# Antibody mutations against KaiB

The target is circadian clock protein KaiB from an unclassified Mesorhizobium.

Target sequence: MSHNNLSVLRATLRLYIAGDTPAARRALESRLKIQEFAGGIEIETVDILVHPEEAEKAGILATPTLSDESATPPRRLVGDISNIDQVLDYFGYYKKDGGHDHS

Starting antibody Fv, numbered sequentially along each chain: VH: QVQLVQSGAEVKKPGSSVKVSCKASGGRFGVHLIGWVRQAPGQGLEWVGSVNPNSGTTNYARKFQGRVTITADKSSNIAYMELTSLRFEDTAVYYCARILVLIVRLPGRTESVLISVWGQGTTVTVSS VL: QSALTQPPSASGSPGQSVTISCTGTYNDGGKIGLVSWYQQHAGKVPKLMIFEVSNRLSGVPDRFSGSKSGNTASLTVSGLQAEDEADYYCSSYDSSLGTLVFGGGTKLTVL

Predicted complex (target, then binder):
Amino acid sequence: MSHNNLSVLRATLRLYIAGDTPAARRALESRLKIQEFAGGIEIETVDILVHPEEAEKAGILATPTLSDESATPPRRLVGDISNIDQVLDYFGYYKKDGGHDHS
Amino acid sequence: QVQLVQSGAEVKKPGSSVKVSCKASGGRFGVHLIGWVRQAPGQGLEWVGSVNPNSGTTNYARKFQGRVTITADKSSNIAYMELTSLRFEDTAVYYCARILVLIVRLPGRTESVLISVWGQGTTVTVSS
Amino acid sequence: QSALTQPPSASGSPGQSVTISCTGTYNDGGKIGLVSWYQQHAGKVPKLMIFEVSNRLSGVPDRFSGSKSGNTASLTVSGLQAEDEADYYCSSYDSSLGTLVFGGGTKLTVL
């Protein structure tokens, strides 16, 4: 119900983190900046210490990991995701003619 | 980075209307909700409402229902808030806001909604 | 009619710690949700400091920290400095109304 008022588009990425560490904090801020810059991207954050079953199911071996689970095989960027242009290029944001605002 | 630039200060009489504009500079609104928050002199922040610039769907705080209209023109990159039947207590700084939705897996999907970019504010003074 | 209750004021001397509380008072269950904190210096626009309860944006001094226990979120400022004098607002999303909710604000005075 409430989701219809907030979201327009979904590009389904997941950000896997493990607890409250400096690396997790940097990844969470990077996620905020990515979504701020590229408004058509939705990133669901999963803390694998809270949800170990999600890490096991997805085969996550390291954190932080930003993953496009809709791809076959999943496309994943492990470690530092602070370079927004590199992240968006890796996931094909700039190649898509999908109507996203690139600023 | 995107900056939100608002129209200038307004002085209005009770019973009249005001329309405040908010233009994205250095980028576009995109698909983010555009919100409006006001702050009366010496008072706290108060949510007015929002618009989805793609669908035109709005959400207004109950206090303003029937008096506020919030719109966005995605092609011109400008959002508007119009408040009618102005009263002395509508005297405030009105901020436009770019709303960011962050998704967290807790028990189920949980939204964290916040304001990532604020406009500089538009002072609306209602006086006779 | 969701509300976030903050003390209207808080104060401390330089070097002390001050904690600002934010307690949810919702008719439908009293859950505070994922809280953000905003800082507003006099005459300035608010700015986001902390999101998702405890995540500090870069550029925010590490003496600012956020936490949550039960239905109360807290912003703690350790090693208080004169520049911390400002108004502080908590905020969360009310999914039943589809609106952002702000606390009433806390004026932090540095003595």

All structures and binding effects here are computed, not measured, and may be mistaken.

## VH Val104→Ile and VL Phe51→Tyr

VH Val104 in CDR-H3 grazes KaiB Arg31 and Thr45, while framework residue VL Phe51 packs against the target's helical Leu28 and Leu32. Together the mutations are predicted to impair binding. VH Ile104 rests on Thr45, but VL Tyr51 loses Leu28, and VH contacts with Leu6, Val8 and Glu44 loosen. Either mutation could be responsible.

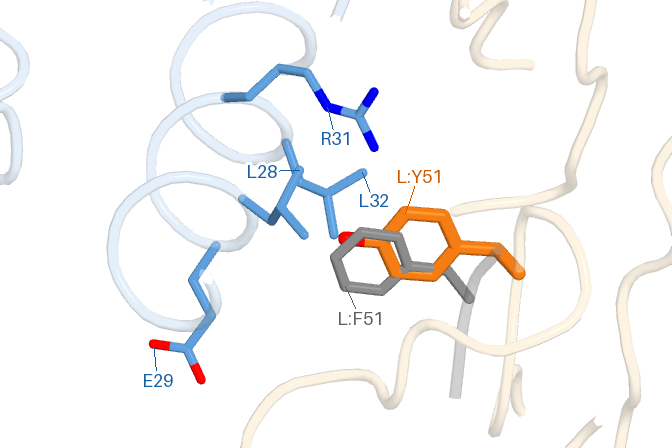
VL Phe51→Tyr near KaiB Leu28 and Leu32, with the old side chain gray, the new one orange and target residues blue. Each close-up shows one of several predicted models, with close polar atoms joined by dashes; a bond that most other predictions lack is treated as absent in the text.

## VH Asn52→Trp and VL Glu52→Asp

VH Asn52 in CDR-H2 brushes KaiB Ser7 and Val8; VL Glu52 in CDR-L2 forms a salt bridge with Arg31. This design is expected to hurt badly, and yields no reliable pose. Tryptophan may crowd the target loop, or the shorter aspartate may miss Arg31.

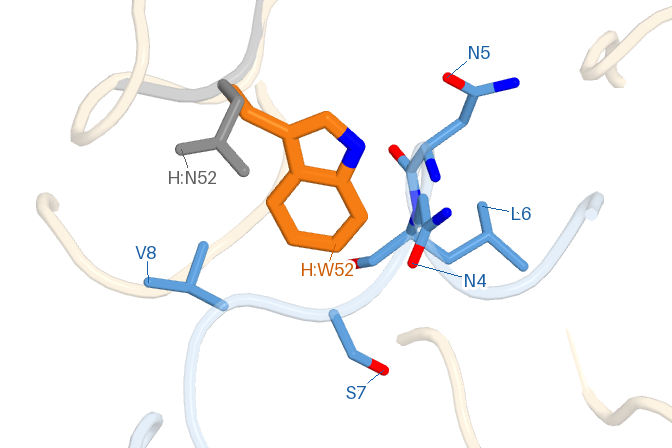
VH Asn52→Trp, overlaid on the baseline pose near KaiB Ser7 and Val8.

## VH Val113→Gly

VH Val113 in CDR-H3 lies against KaiB Leu6. Glycine is predicted to impair binding. It makes no lasting contact, VH Leu33 also loses Leu6, and VH Leu100 and Val101 release Gln35. The branched side chain probably both covers Leu6 and steadies CDR-H3.

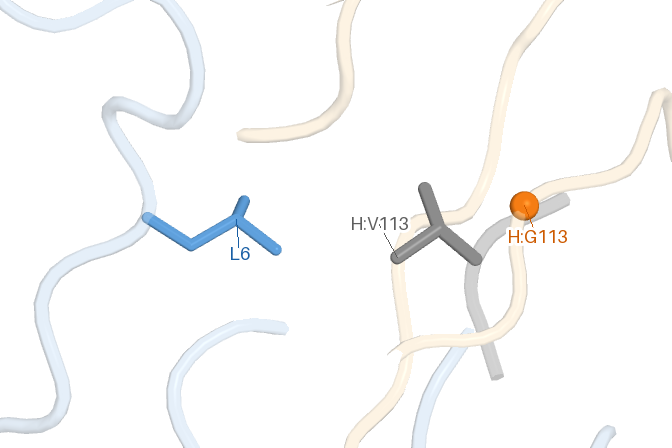
VH Val113→Gly beside KaiB Leu6.

## VH Phe29→Leu and VH Ser116→Asp

VH Phe29 in CDR-H1 has no steady partner, while VH Ser116 in CDR-H3 hydrogen-bonds to KaiB Glu36. A large impairment of binding is predicted, with no dependable pose. Aspartate would put a negative charge beside Glu36, though the leucine may also contribute.

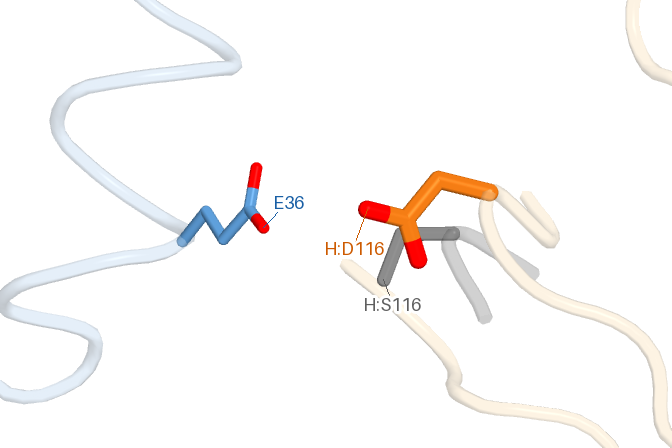
VH Ser116→Asp beside KaiB Glu36.

## VH Gly30→Asn

VH Gly30 in CDR-H1 makes no consistent target contact. The mutation is expected to help and joins the baseline. Asparagine finds no steady partner either, but VH His32 and Asn52 gain hydrogen bonds to the backbone of KaiB Gly39 and Ser7, respectively. At Glu36, VH Val117 gains packing as VH Ser116 loses its hydrogen bond. The benefit seems indirect, perhaps from restraining the loop.

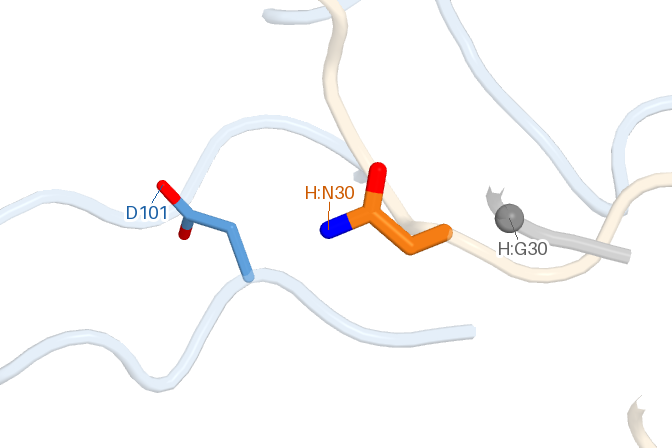
VH Gly30→Asn with KaiB Asp101.

## VL Ser54→Lys

VL Ser54 in CDR-L2 has no regular contact with KaiB. Lysine is predicted to improve binding, so it is carried forward. It forms a salt bridge with Asp20 in a target loop, suggesting that a long, positive side chain reaches a charge serine cannot.

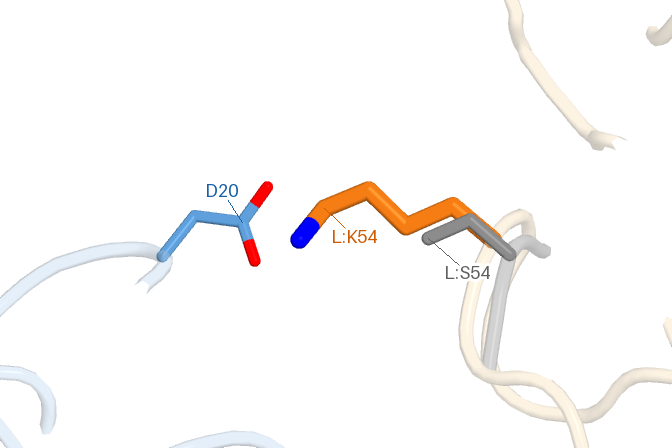
VL Ser54→Lys beside KaiB Asp20.

## VH Leu106→His and VL Phe51→Tyr

VH Leu106 in CDR-H3 only skims KaiB His51, and VL Phe51 covers Leu28 and Leu32. The pair is expected to hurt. VH His106 adds no firmer contact, VL Tyr51 again loses Leu28, and VH Ile103 loses its backbone hydrogen bond to Arg31. Tyrosine is suspect, but is not isolated here.

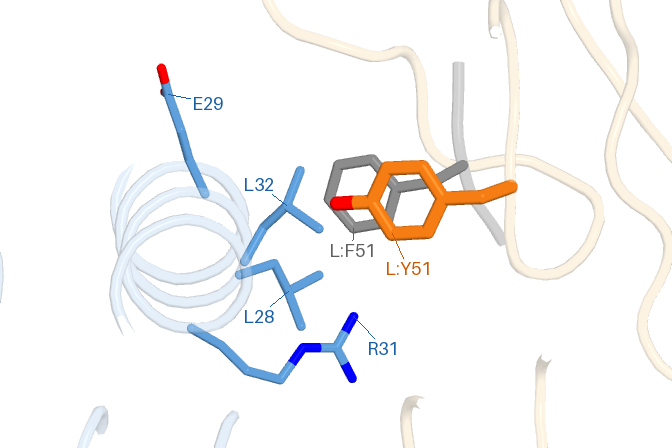
VL Phe51→Tyr near KaiB Leu28, Arg31 and Leu32.

## VH Ser116→Asn

In the current baseline, VH Ser116 sits against KaiB Glu36. Asparagine is predicted to impair binding severely. It packs against Glu36 and even hydrogen-bonds to it, while VH Ile103 loses its bond to Arg31. The contacts hardly explain so large an effect; space may be tight here.

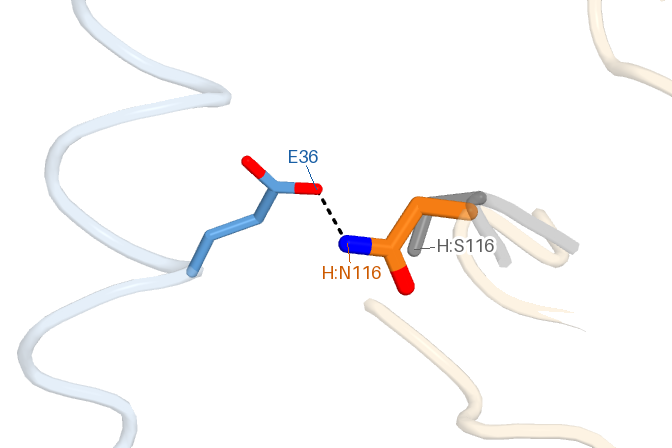
VH Ser116→Asn beside KaiB Glu36.

## VH Leu33→Arg and VL Glu52→Arg

VH Leu33 in CDR-H1 touches KaiB Leu6 and Val8, and VL Glu52 pairs with Arg31. The two arginines are expected to hurt greatly, leaving no credible pose. One brings charge to a hydrophobic patch and the other faces a like charge, so either could be the cause.

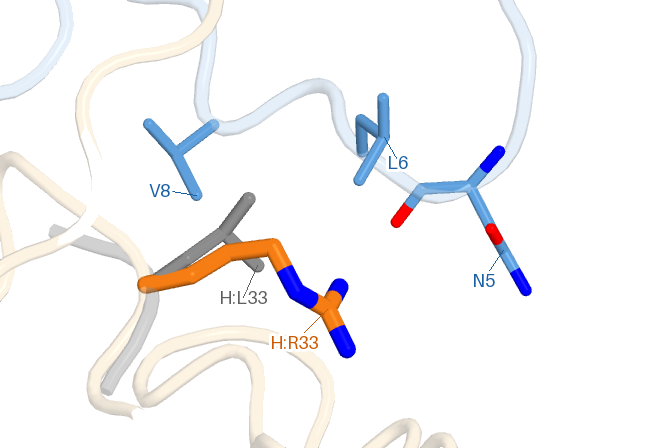
VH Leu33→Arg, overlaid on the baseline pose near KaiB Leu6 and Val8.

## VH Ile103→Pro

VH Ile103 in CDR-H3 packs against Glu42 and Glu44 on a KaiB strand, and its backbone hydrogen-bonds to Arg31 and the Thr45 backbone. Predicted binding is sharply impaired. The pose moves, and proline keeps only the Glu42 contact. Its rigid ring and missing amide hydrogen probably prevent pairing with the strand.

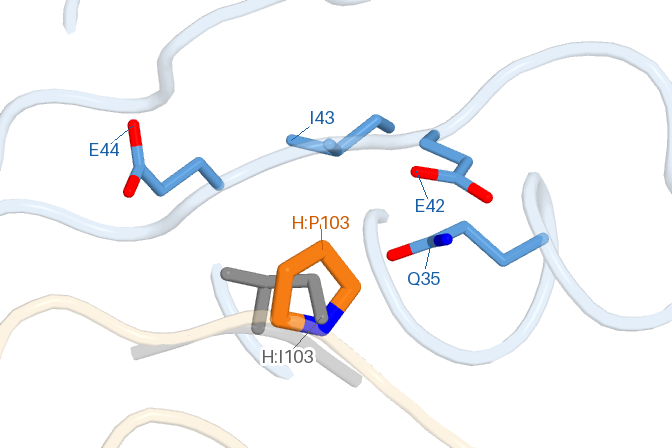
VH Ile103→Pro beside KaiB Glu42, Ile43 and Glu44.

## VH Arg105→Leu

VH Arg105 in CDR-H3 forms salt bridges with KaiB Glu44 and Glu54, despite nearby Arg14. It also packs against Val46 and His51 and makes backbone hydrogen bonds with Thr45 and His51. Leucine is expected to hurt severely. No trustworthy pose emerges, probably because a neutral side chain cannot satisfy the two glutamates.

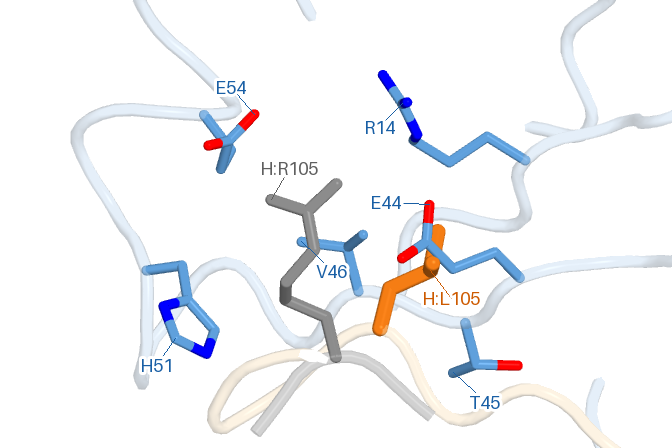
VH Arg105→Leu, overlaid on the baseline pose near KaiB Glu44, His51 and Glu54.

## VL Phe51→Tyr

VL Phe51, resting on KaiB Leu28 and Leu32, now changes alone. Tyrosine is predicted to impair binding. The pose shifts, the Leu28 contact disappears, and VH Ile103 loses its bond to Arg31. The added hydroxyl appears poorly suited to this hydrophobic helix face, which may also explain the earlier designs containing it.

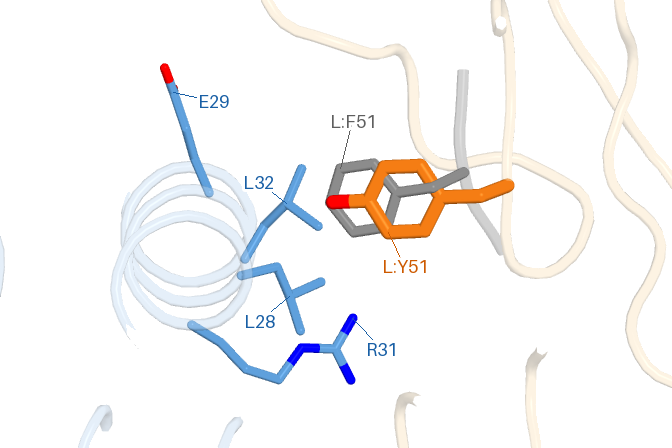
VL Phe51→Tyr near KaiB Leu28, Glu29 and Leu32.

## VH Arg28→His and VL Tyr93→Gln

VH Arg28 in CDR-H1 packs against KaiB Phe37 and Tyr94 and shares a backbone hydrogen bond with Phe37. VL Tyr93 in CDR-L3 touches Leu6. These mutations are expected to help, and both enter the baseline. VH His28 keeps those contacts, adding a backbone bond with Gly39 and packing against Ala38 and Leu88. VL Gln93 merely brushes His3 and Leu6. The compact histidine ring may fit better, but neither mutation is tested alone.

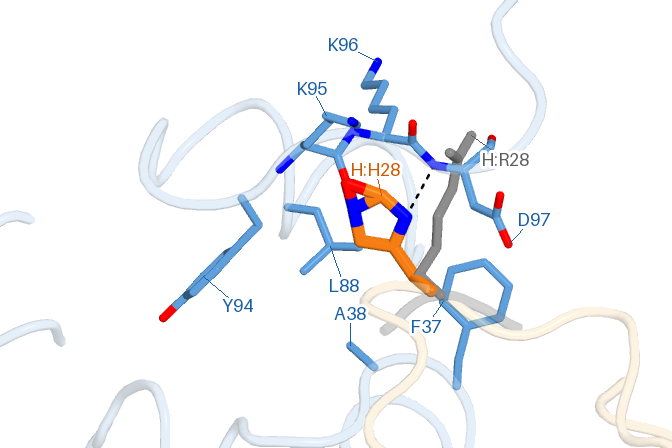
VH Arg28→His among KaiB Phe37, Ala38, Leu88 and Tyr94.

## VH Asn59→Arg and VH Arg98→Trp

VH Asn59 in CDR-H2 has no stable target contact; VH Arg98 in CDR-H3 hydrogen-bonds to the backbone of KaiB Gln35 and Glu36. Predicted binding is about unchanged, so the baseline stays. VH Arg59 finds no steady partner, and VH Trp98 keeps only the Glu36 bond. As the pose shifts, VH His32 picks up the Gln35 backbone, perhaps compensating.

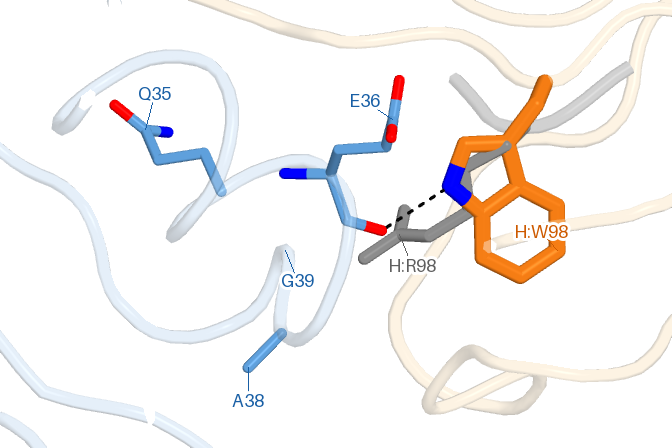
VH Arg98→Trp beside KaiB Gln35 and Glu36.

## VH His32→Val

VH His32 in CDR-H1 now only lightly touches KaiB Glu36, Phe37 and Gly39. Valine is expected to hurt. It packs against Gly39, but the pose changes, VH Phe29 loses Ala38, and VL Arg56 approaches the like-charged Arg25 of KaiB. Histidine may help position its loop.

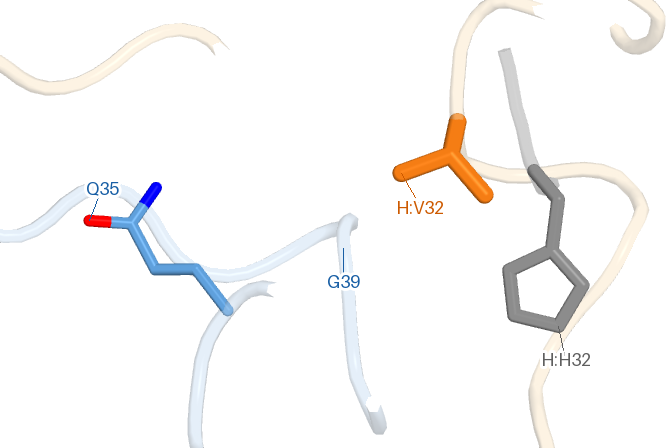
VH His32→Val near KaiB Gln35 and Gly39, with the old binder overlaid on the new pose.

## VH Ser116→Phe

VH Ser116 now both packs against and hydrogen-bonds to KaiB Glu36. Phenylalanine is predicted to impair binding drastically, and no convincing pose forms. Every replacement tried here is larger than serine, consistent with a cramped site.

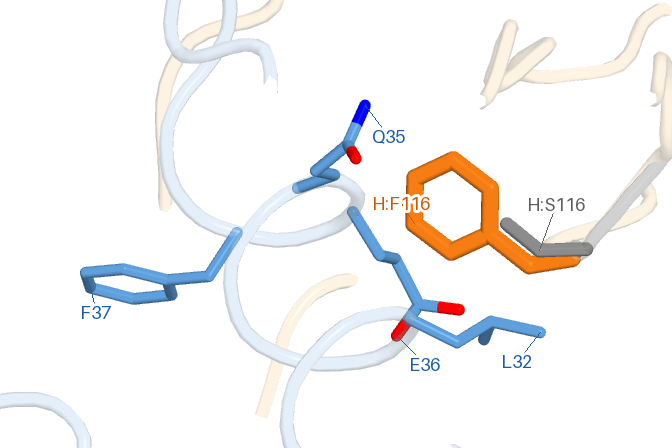
VH Ser116→Phe, overlaid on the baseline pose near KaiB Leu32 and Glu36.

## The resulting antibody

The best design carries VH Arg28→His, VH Gly30→Asn, VL Ser54→Lys and VL Tyr93→Gln. It is predicted to bind far better than the starting antibody, with a confidently modelled interface.

Final sequence: VH: QVQLVQSGAEVKKPGSSVKVSCKASGGHFNVHLIGWVRQAPGQGLEWVGSVNPNSGTTNYARKFQGRVTITADKSSNIAYMELTSLRFEDTAVYYCARILVLIVRLPGRTESVLISVWGQGTTVTVSS VL: QSALTQPPSASGSPGQSVTISCTGTYNDGGKIGLVSWYQQHAGKVPKLMIFEVKNRLSGVPDRFSGSKSGNTASLTVSGLQAEDEADYYCSSQDSSLGTLVFGGGTKLTVL

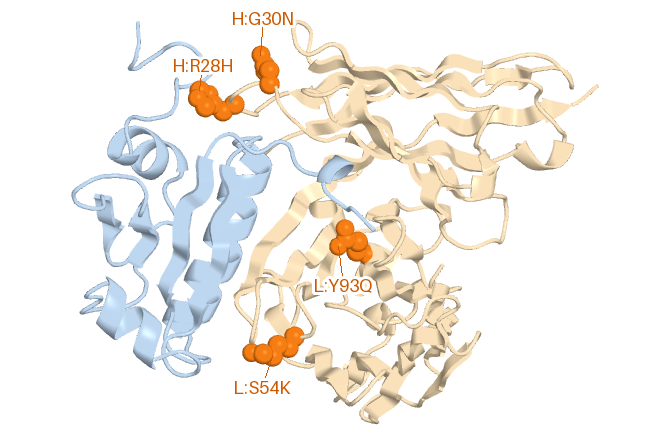
The final complex, with KaiB pale blue, the antibody pale orange and the changed side chains as orange spheres.

## What KaiB wants from a binder

The predictions favor a CDR-H3 that pairs with the KaiB strand at Thr45, with an intact backbone amide at VH 103 and arginine at VH 105 for Glu44 and Glu54. Along the target helix, they favor VL Phe51 on Leu28 and Leu32, a small VH Ser116 beside Glu36, and probably VL Glu52 opposite Arg31. KaiB Leu6 suits hydrophobic cover from VH Val113 and probably VH Leu33.

In CDR-H1, VH Asn30 and His32 seem to help indirectly, while VH His28 and Phe29 pack around KaiB Ala38 and Tyr94. Lysine is favored at VL 54, although its Asp20 salt bridge is absent from the final model.

The predictions argue against proline at VH 103, losing the charge at VH 105, glycine at VH 113, valine at VH 32, extra bulk at VH 116 and a hydroxyl on the VL 51 ring.